The target was a Gfo/Idh/MocA-like oxidoreductase C-terminal domain-containing protein from Lightbulbvirus.

Target sequence: MIRLNKYYTISSDKNNWILNYEKERFDEVKGKTITSKDEWFFSKLEDALKNFINASIKDVEKGQTILDAINSAHETIKNVKWDK

Starting antibody Fv, numbered sequentially along each chain: VH: EVQLVESGGGLVQPGGSLRLSCAASGFNLYYYQIHWVRQAPGKGLEWVAYIFPETGMISYADSVKGRFTISADTSKNTAYLQMNSLRAEDTAVYYCARTDTEDVSIKALDYWGQGTLVTVSS VL: DIQMTQSPSSLSASVGDRVTITCRASQSVSSYLAWYQQKPGKAPKLLIYSASSLQSGVPSRFSGSGSGTDFTLTISSLQPEDFATYYCQQSLSYPRTFGQGTKVEIK

Predicted structure:
């Protein structure tokens, strides 16, 4: 398992690269803290990383904000320690 | 009480456009996945698209990529399906449905709307 | 894409019968498999999630089993209200995919 940031990790199985999301939140209807989760399966690591970058720029305003989000995602990927 | 209500269906000519709405109540749409699933008359279920507003993640079935756009307006607690370049094979009842995000083992569509009919015909 | 194949496509059974519907995935979906019931003119209703977990409010005569590629929905004692079409759906990956459906008719 490789951590991309606070909320995102990448894992793999025999056939897939998996982009994982987890974030704690308070659910007002249930009256408790829960963990929001999602998983995306890709055949190529490149596709998992492209989707991570896209998710990281979800709040887009003006061209400057988009560029900052892209640069931040690229820095995260550059600093990942890849295990063999 | 969790509810999903679809609207915006109707009769449209091939090549036309429609925008479907999925109004959510009883939960905050921001924290849940919203899926669109369609069913052609007398046929089975076909998954169309999803959005997870919390992450901004979106995915489409190949049959609709480039023609349909899913979106959400969390201030109105409503998801949308913009359908462009409509074809006869898009004729179906369109359902919106929700996936709970608390437990990845669930990942099922636990609540569905009543559906809205889209007919694409000359 | 993961193809989901249901068997049979239709069946007729009597009230009280044990009914079994199978679903096969073209590749492993682990336990990420749901079953839905749909009555004519109505939206689908979730019956089973995670292959074998019963959704709240669903009668205990419904059960699911299997993992990997082969899954089964069982109705232990068919009731008149179980006349419907049943769908399996994999929830491992995108696109989500459904089986073709199994229509259950009461004799």
């Amino acid at each position: 398992m490789i951590r991309l940031n606070k909320y995102y990790t990448i894992s793999s199985d025999k056939n897939n690269w998996i982009l994982n999301y987890e974030k704690e939140r308070f659910d007002e209807v249930k009256g408790k803290t829960i963990t929001s989760k999602d998983e995306w399966f890709f055949s190529k690591l490149e596709d998992a990383l492209k989707n991570f970058i896209n998710a990281s720029i979800k709040d887009v305003e003006k061209g400057q904000t988009i560029l900052d989000a892209i640069n931040s995602a690229h820095e995260t990927i550059k600093n990942v320690k890849w295990d063999k | 009480e969790v509810q999903l209500v679809e609207s915006g269906g109707g009769l449209v000519q091939p090549g036309g456009s429609l925008r479907l709405s999925c109004a959510a109540s009883g939960f905050n749409l921001y924290y849940y996945q919203i899926h669109w699933v369609r069913q052609a008359p007398g046929k089975g279920l076909e998954w169309v698209a999803y959005i997870f507003p919390e992450t901004g993640m979106i995915s489409y079935a190949d049959s609709v990529k480039g023609r349909f756009t899913i979106s959400a307006d969390t201030s109105k607690n409503t998801a949308y399906l913009q359908m462009n370049s409509l074809r006869a094979e898009d004729t179906a009842v369109y359902y919106c449905a929700r996936t709970d995000t608390e437990d990845v083992s669930i990942k099922a569509l636990d609540y569905w709307g009543q559906g809205t009919l889209v007919t694409v015909s000359s | 894409d993961i193809q989901m194949t249901q068997s049979p496509s239709s069946l007729s059974a009597s009230v009280g019968d044990r009914v079994t519907i199978t679903c096969r995935a073209s590749q492993s979906v682990s336990s990420y498999l749901a079953w839905y019931q749909q009555k004519p003119g109505k939206a689908p209703k979730l019956l089973i999630y995670s292959a074998s977990s019963l959704q709240s409010g669903v009668p205990s005569r419904f059960s699911g089993s299997g993992s990997g590629t082969d899954f089964t929905l069982t109705i232990s004692s068919l009731q008149p209200e179980d006349f419907a079409t049943y769908y399996c759906q994999q929830s491992l990956s995108y696109p989500r995919t459904f089986g073709q459906g199994t229509k259950v008719e009461i004799k």

All structures and effects of sequence changes described here were computed, not measured.

## Design 1: heavy-chain Glu102Leu

Heavy-chain Glu102, in CDR-H3, formed salt bridges with target Lys30 and Lys32 and lay against Ile34. Under Glu102Leu, predicted affinity fell, and the starting design was kept. The variant had no reliable modelled pose. Leucine could plausibly cover Ile34 but cannot pair with lysines, so the negative charge probably mattered.

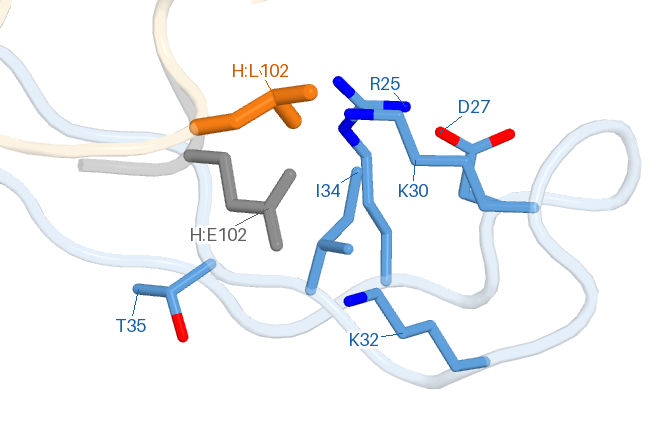
Heavy-chain Glu102Leu near target Lys30, Lys32 and Ile34, with the old side chain gray, the new one orange and target residues blue. Each close-up shows one of several predicted models, with close polar atoms joined by dashes; the text counts only contacts that most of the models share.

## Design 2: heavy-chain Tyr30Glu

Heavy-chain Tyr30, in CDR-H1, had no consistent contact with the target. The predicted affinity conferred by Tyr30Glu exceeded that of the starting design, making this the best design so far. Glu30 formed a salt bridge with target Arg25, while heavy-chain Tyr31 gained packing against target Asp27, and heavy-chain Glu54 against Arg25. Giving the arginine an acidic partner probably helped seat the neighboring residues too.

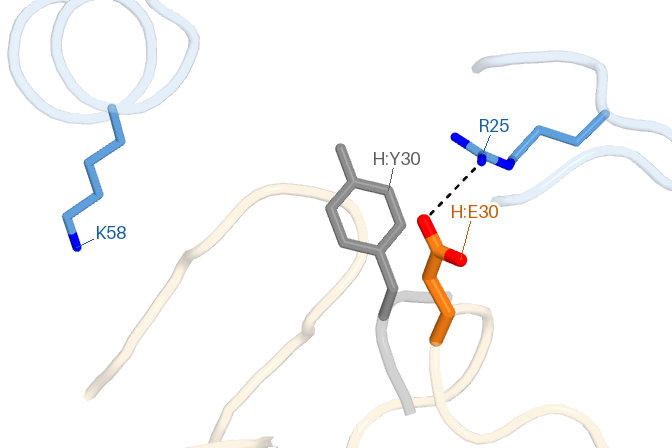
Heavy-chain Tyr30Glu with target Arg25 and Lys58.

## Design 3: light-chain Ser30Arg

Light-chain Ser30, in CDR-L1, made no lasting target contact. Ser30Arg appeared neutral for predicted binding and was not kept. The arginine paired with target Asp13 and rested on Phe41, and heavy-chain Lys107 gained a hydrogen bond to the backbone of target Glu39. However, heavy-chain Tyr50 lost its hydrogen bond to target Asp38, and both it and heavy-chain Ser59 lost packing against target Trp40. Gains and losses may have cancelled.

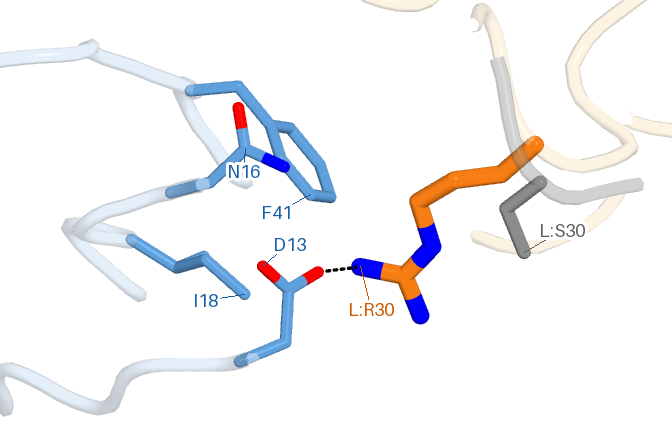
Light-chain Ser30Arg with target Asp13, Asn16, Ile18 and Phe41.

## Design 4: heavy-chain Thr55Phe

Heavy-chain Thr55, in CDR-H2, sat against target Tyr21. With Thr55Phe, computed binding was likely worse than in the best design so far, and the substitution was dropped. The ring reached target Tyr21, Asp38 and Trp40, but heavy-chain Phe52 lost its packing against Tyr21, and heavy-chain Ser59 against Trp40. The larger side chain seemed to compete for surface that its neighbors already used.

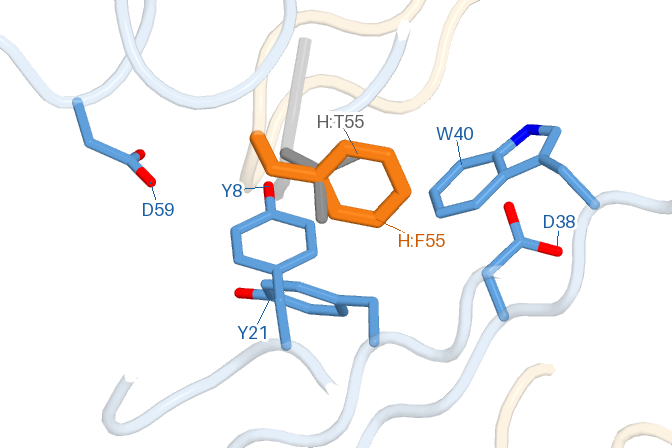
Heavy-chain Thr55Phe with target Tyr21, Asp38 and Trp40.

## Design 5: heavy-chain Tyr31Phe/Phe52Ile/Ile58Val and light-chain Leu92Thr

Heavy-chain Tyr31 lay against target Arg25, Asp27 and Ile34, heavy-chain Phe52 against Tyr21 and Asp38, and heavy-chain Ile58 only grazed Trp40 and Lys58. Light-chain Leu92, in CDR-L3, covered target Phe41. For this variant, predicted binding deteriorated sharply, and all four substitutions were discarded. No dependable pose emerged. Shrinking several packing residues together may have loosened the fit, but none could be blamed individually.

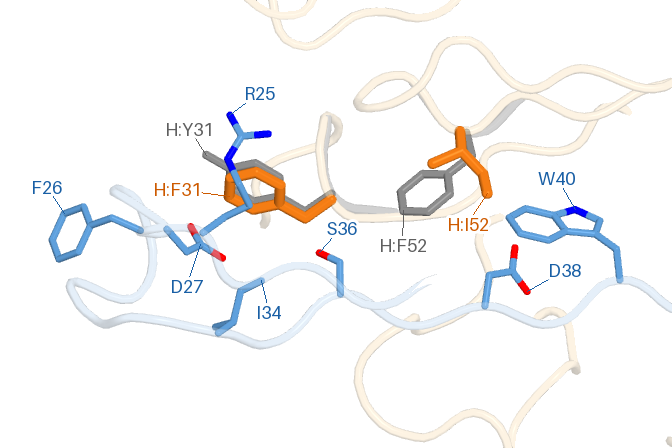
Heavy-chain Tyr31Phe/Phe52Ile with target Arg25, Asp27, Ile34, Asp38 and Trp40.

## Design 6: light-chain Leu92Ile

Light-chain Leu92 made its contact with the ring of target Phe41. When Leu92Ile was introduced, expected binding stayed about the same, so leucine remained. Isoleucine met the same ring, suggesting that either branching pattern served when size and nonpolar character were preserved.

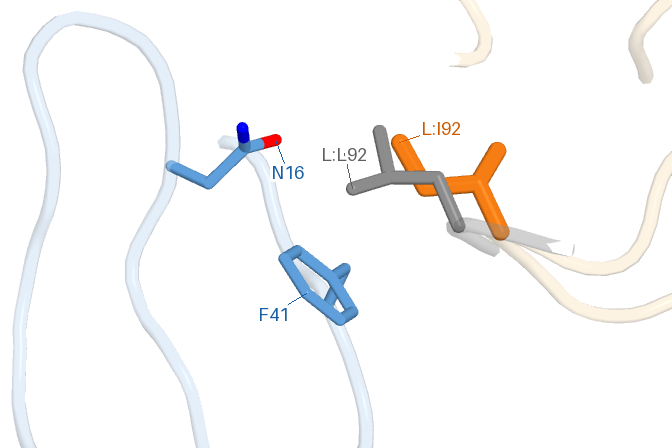
Light-chain Leu92Ile with target Asn16 and Phe41.

## Design 7: heavy-chain Lys107Thr and light-chain Leu92Glu

Heavy-chain Lys107, in CDR-H3, lay along target Glu39 and formed a salt bridge with it, while light-chain Leu92 touched target Phe41. Under these substitutions, predicted affinity dropped steeply, and neither was retained. The complex could not be modelled with confidence. Threonine cannot supply the salt bridge, and glutamate puts a charge where a nonpolar contact had been. Either or both could explain the decline.

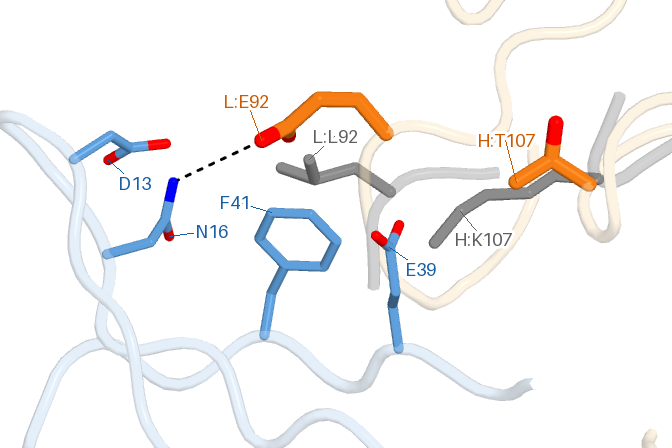
Light-chain Leu92Glu and heavy-chain Lys107Thr with target Asp13, Glu39 and Phe41.

## Design 8: heavy-chain Phe52Ala/Glu54Ile/Thr55Lys and light-chain Ser28Leu

Heavy-chain Phe52, Glu54 and Thr55 all touched target Tyr21. Phe52 also met target Asp38, and Glu54 hydrogen-bonded to Tyr21 and Ser36 and leaned on Arg25. Light-chain Ser28 merely brushed target Asn15. The predicted affinity of this variant trailed far behind that of the best design so far, and it was set aside. Its pose was uncertain. Removing a ring and an acid while adding a positive charge probably disrupted the CDR-H2 contacts around Tyr21, although the separate effects were unknown.

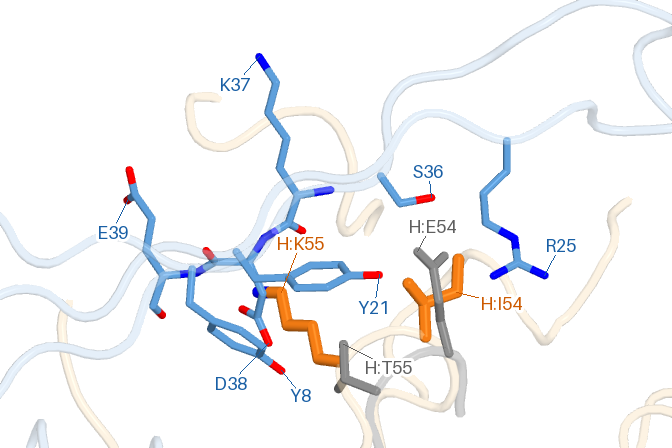
Heavy-chain Glu54Ile/Thr55Lys, laid onto the earlier design's pose, with target Tyr21, Arg25, Ser36 and Asp38.

## Design 9: heavy-chain Gln33Asn

Heavy-chain Gln33, in CDR-H1, hydrogen-bonded to target Asp38. Gln33Asn appeared to boost predicted binding and joined Tyr30Glu in the best design so far. The shorter amide only just reached Asp38, and heavy-chain Ser59 lost its packing against target Trp40. These contacts did not explain the gain, though a shorter side chain may have fitted more comfortably.

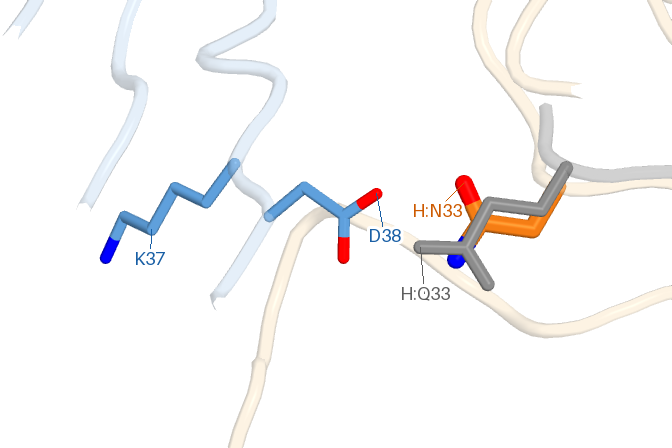
Heavy-chain Gln33Asn with target Lys37 and Asp38.

## Design 10: heavy-chain Tyr50Arg

Heavy-chain Tyr50, in CDR-H2, hydrogen-bonded to both target Asp38 and Trp40. With Tyr50Arg, computed binding was likely far worse than in the best design so far, so tyrosine stayed. Arg50 formed a salt bridge with Asp38 but no hydrogen bond to Trp40. Elsewhere, heavy-chain Glu102 paired with target Lys32, and light-chain Ser93 touched target Phe41. However, light-chain Tyr32 and Leu92 lost their packing against Phe41, as did heavy-chain Val104 against target Glu39. The new charge pair apparently came at the expense of the wider fit.

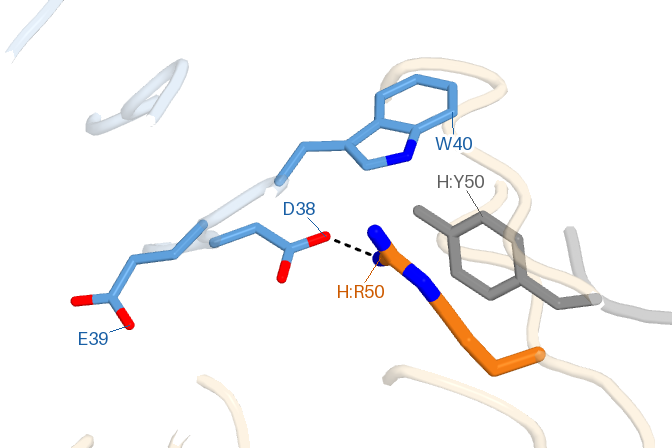
Heavy-chain Tyr50Arg with target Asp38, Glu39 and Trp40.

## Design 11: heavy-chain Asp103Tyr

Heavy-chain Asp103, in CDR-H3, had no regular partner on the target. For the Asp103Tyr variant, predicted binding deteriorated, and the substitution was left out. Tyrosine found no partner either, while heavy-chain Glu30 lost its salt bridge with target Arg25, and heavy-chain Tyr31 its packing against target Ile34. The effect was presumably indirect, perhaps through the shape of the loop.

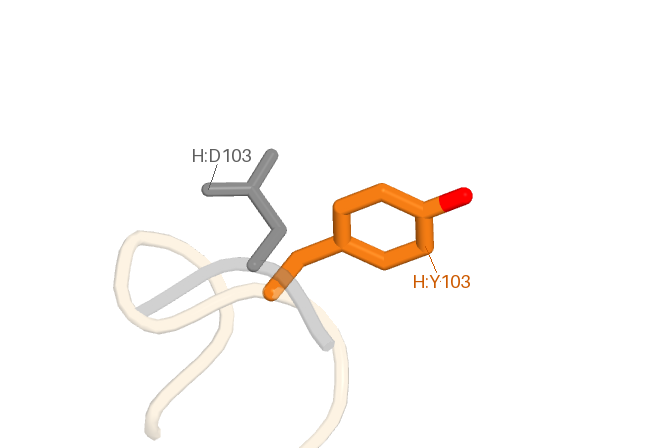
Heavy-chain Asp103Tyr, with no target residue close enough to be drawn.

## Design 12: heavy-chain Gly56Asp

Heavy-chain Gly56, in CDR-H2, hydrogen-bonded through its backbone to target Lys58. When Gly56Asp was introduced, expected binding held about level, and glycine was retained. The aspartate rested against Lys58 without forming a salt bridge, so one modest contact seemed simply to replace another.

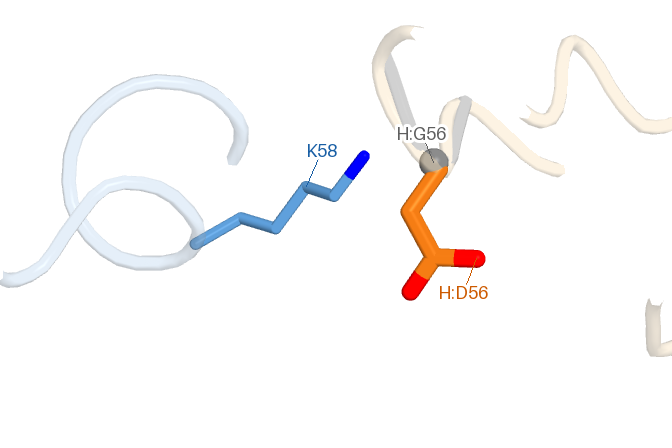
Heavy-chain Gly56Asp with target Lys58.

## Design 13: light-chain Ser30Arg

Light-chain Ser30 still lacked a consistent target contact, now in a binder carrying heavy-chain Gln33Asn. Under Ser30Arg, predicted affinity hardly moved, and the best design so far stood. Arginine again paired with target Asp13 and lay on Phe41, this time with no losses elsewhere. The cancellation proposed for Design 3 was therefore not a full explanation. The salt bridge may have done little more than repay the cost of removing water from its charges.

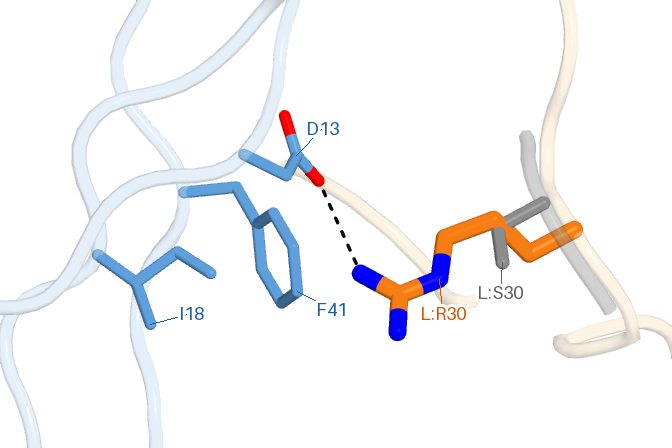
Light-chain Ser30Arg with target Asp13, Ile18 and Phe41.

## Design 14: heavy-chain Tyr31Leu/Glu54Asp/Asp100Glu and light-chain Ser30Arg

Heavy-chain Tyr31 lay against target Arg25, Asp27 and Ile34 and hydrogen-bonded to Arg25 and the Phe26 backbone. Heavy-chain Glu54 hydrogen-bonded to target Tyr21 and Ser36 and leaned on Tyr21 and Arg25. Neither heavy-chain Asp100 nor light-chain Ser30 had a stable contact at this stage. The predicted affinity conferred by these substitutions exceeded that of the best design so far, and all four were carried forward.

Leu31 kept the packing without the hydrogen bonds. Asp54 kept the bond to Tyr21 and formed a salt bridge with Arg25, while heavy-chain Thr101 gained a hydrogen bond to Ser36. Glu100 made no stable contact, and light-chain Arg30 again met target Asp13 and Phe41. Since Ser30Arg alone had been neutral, the added charge pair at Arg25 was a plausible contributor, but it was never tested separately.

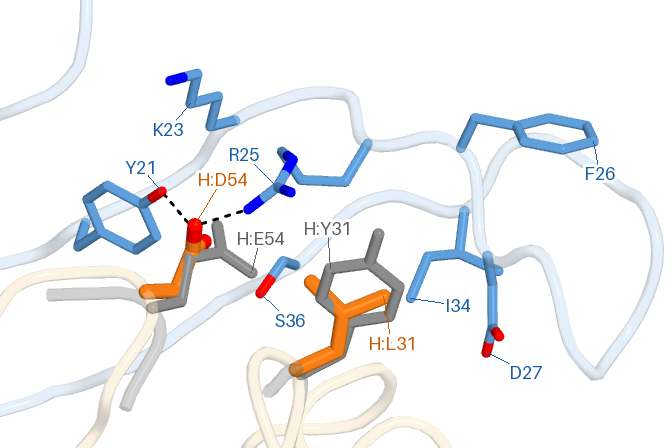
Heavy-chain Tyr31Leu/Glu54Asp with target Tyr21, Arg25, Asp27, Ile34 and Ser36.

## Design 15: heavy-chain Thr55Val and light-chain Tyr94Phe

Heavy-chain Thr55 rested on target Tyr21, and light-chain Tyr94, in CDR-L3, on target Trp40. Together, Thr55Val and Tyr94Phe appeared to strengthen predicted binding, and both were kept. Each new residue retained its aromatic partner, although hydrogen bonds were lost between heavy-chain Asp54 and Tyr21 and between heavy-chain Gly56 and target Lys58. Both substitutions removed a hydroxyl with little change in size, unlike Thr55Phe. Less polar surfaces may have suited these rings, though the credit could not be divided.

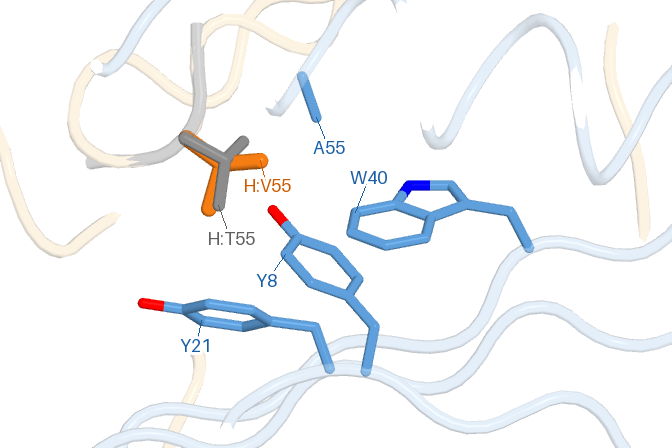
Heavy-chain Thr55Val with target Tyr21, Trp40 and Ala55.

## What the target wants from a binder

Design 15 was the best overall, with a confidently modelled interface and far better predicted binding than the start. It carried heavy-chain Tyr30Glu/Tyr31Leu/Gln33Asn/Glu54Asp/Thr55Val/Asp100Glu and light-chain Ser30Arg/Tyr94Phe.

Final sequence: VH: EVQLVESGGGLVQPGGSLRLSCAASGFNLELYNIHWVRQAPGKGLEWVAYIFPDVGMISYADSVKGRFTISADTSKNTAYLQMNSLRAEDTAVYYCARTETEDVSIKALDYWGQGTLVTVSS VL: DIQMTQSPSSLSASVGDRVTITCRASQSVRSYLAWYQQKPGKAPKLLIYSASSLQSGVPSRFSGSGSGTDFTLTISSLQPEDFATYYCQQSLSFPRTFGQGTKVEIK

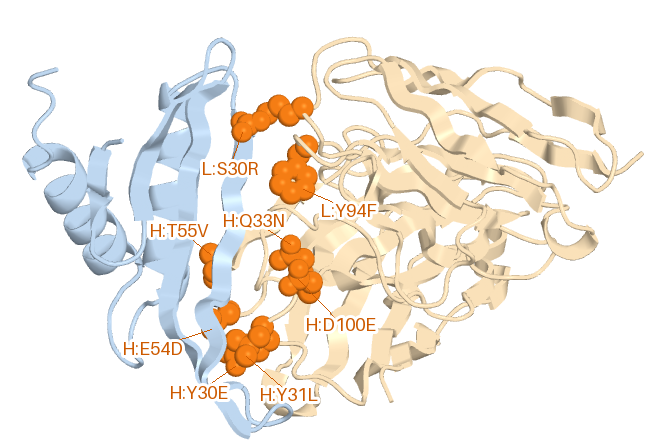
The final complex, with the target pale blue, the binder pale orange and side chains that differ from the start as orange spheres.

The predictions favored acids facing the target's basic residues: heavy-chain Glu30 and Asp54 at Arg25, and heavy-chain Glu102 at Lys30. Along the target strand from Ser36 to Phe41, they favored heavy-chain Asn33, which hydrogen-bonded to Asp38 in the final model, and heavy-chain Tyr50, which linked Asp38 and Trp40. Heavy-chain Thr101, Val104 and Lys107 also held this strand, with the lysine countering target Glu39.

The target's rings were best covered by nonpolar side chains of fitting size. Heavy-chain Phe52 and the small Val55 met Tyr21, heavy-chain Met57 and light-chain Phe94 met Trp40, and leucine or isoleucine at light-chain 92 met Phe41.

The predictions disfavored leucine in place of heavy-chain Glu102, bulky rings at heavy-chain 55 or 103, arginine at heavy-chain 50, and stripping several established contacts at once. A new salt bridge was not enough by itself, and the one with the clearest predicted benefit, at target Arg25, came with added packing around it.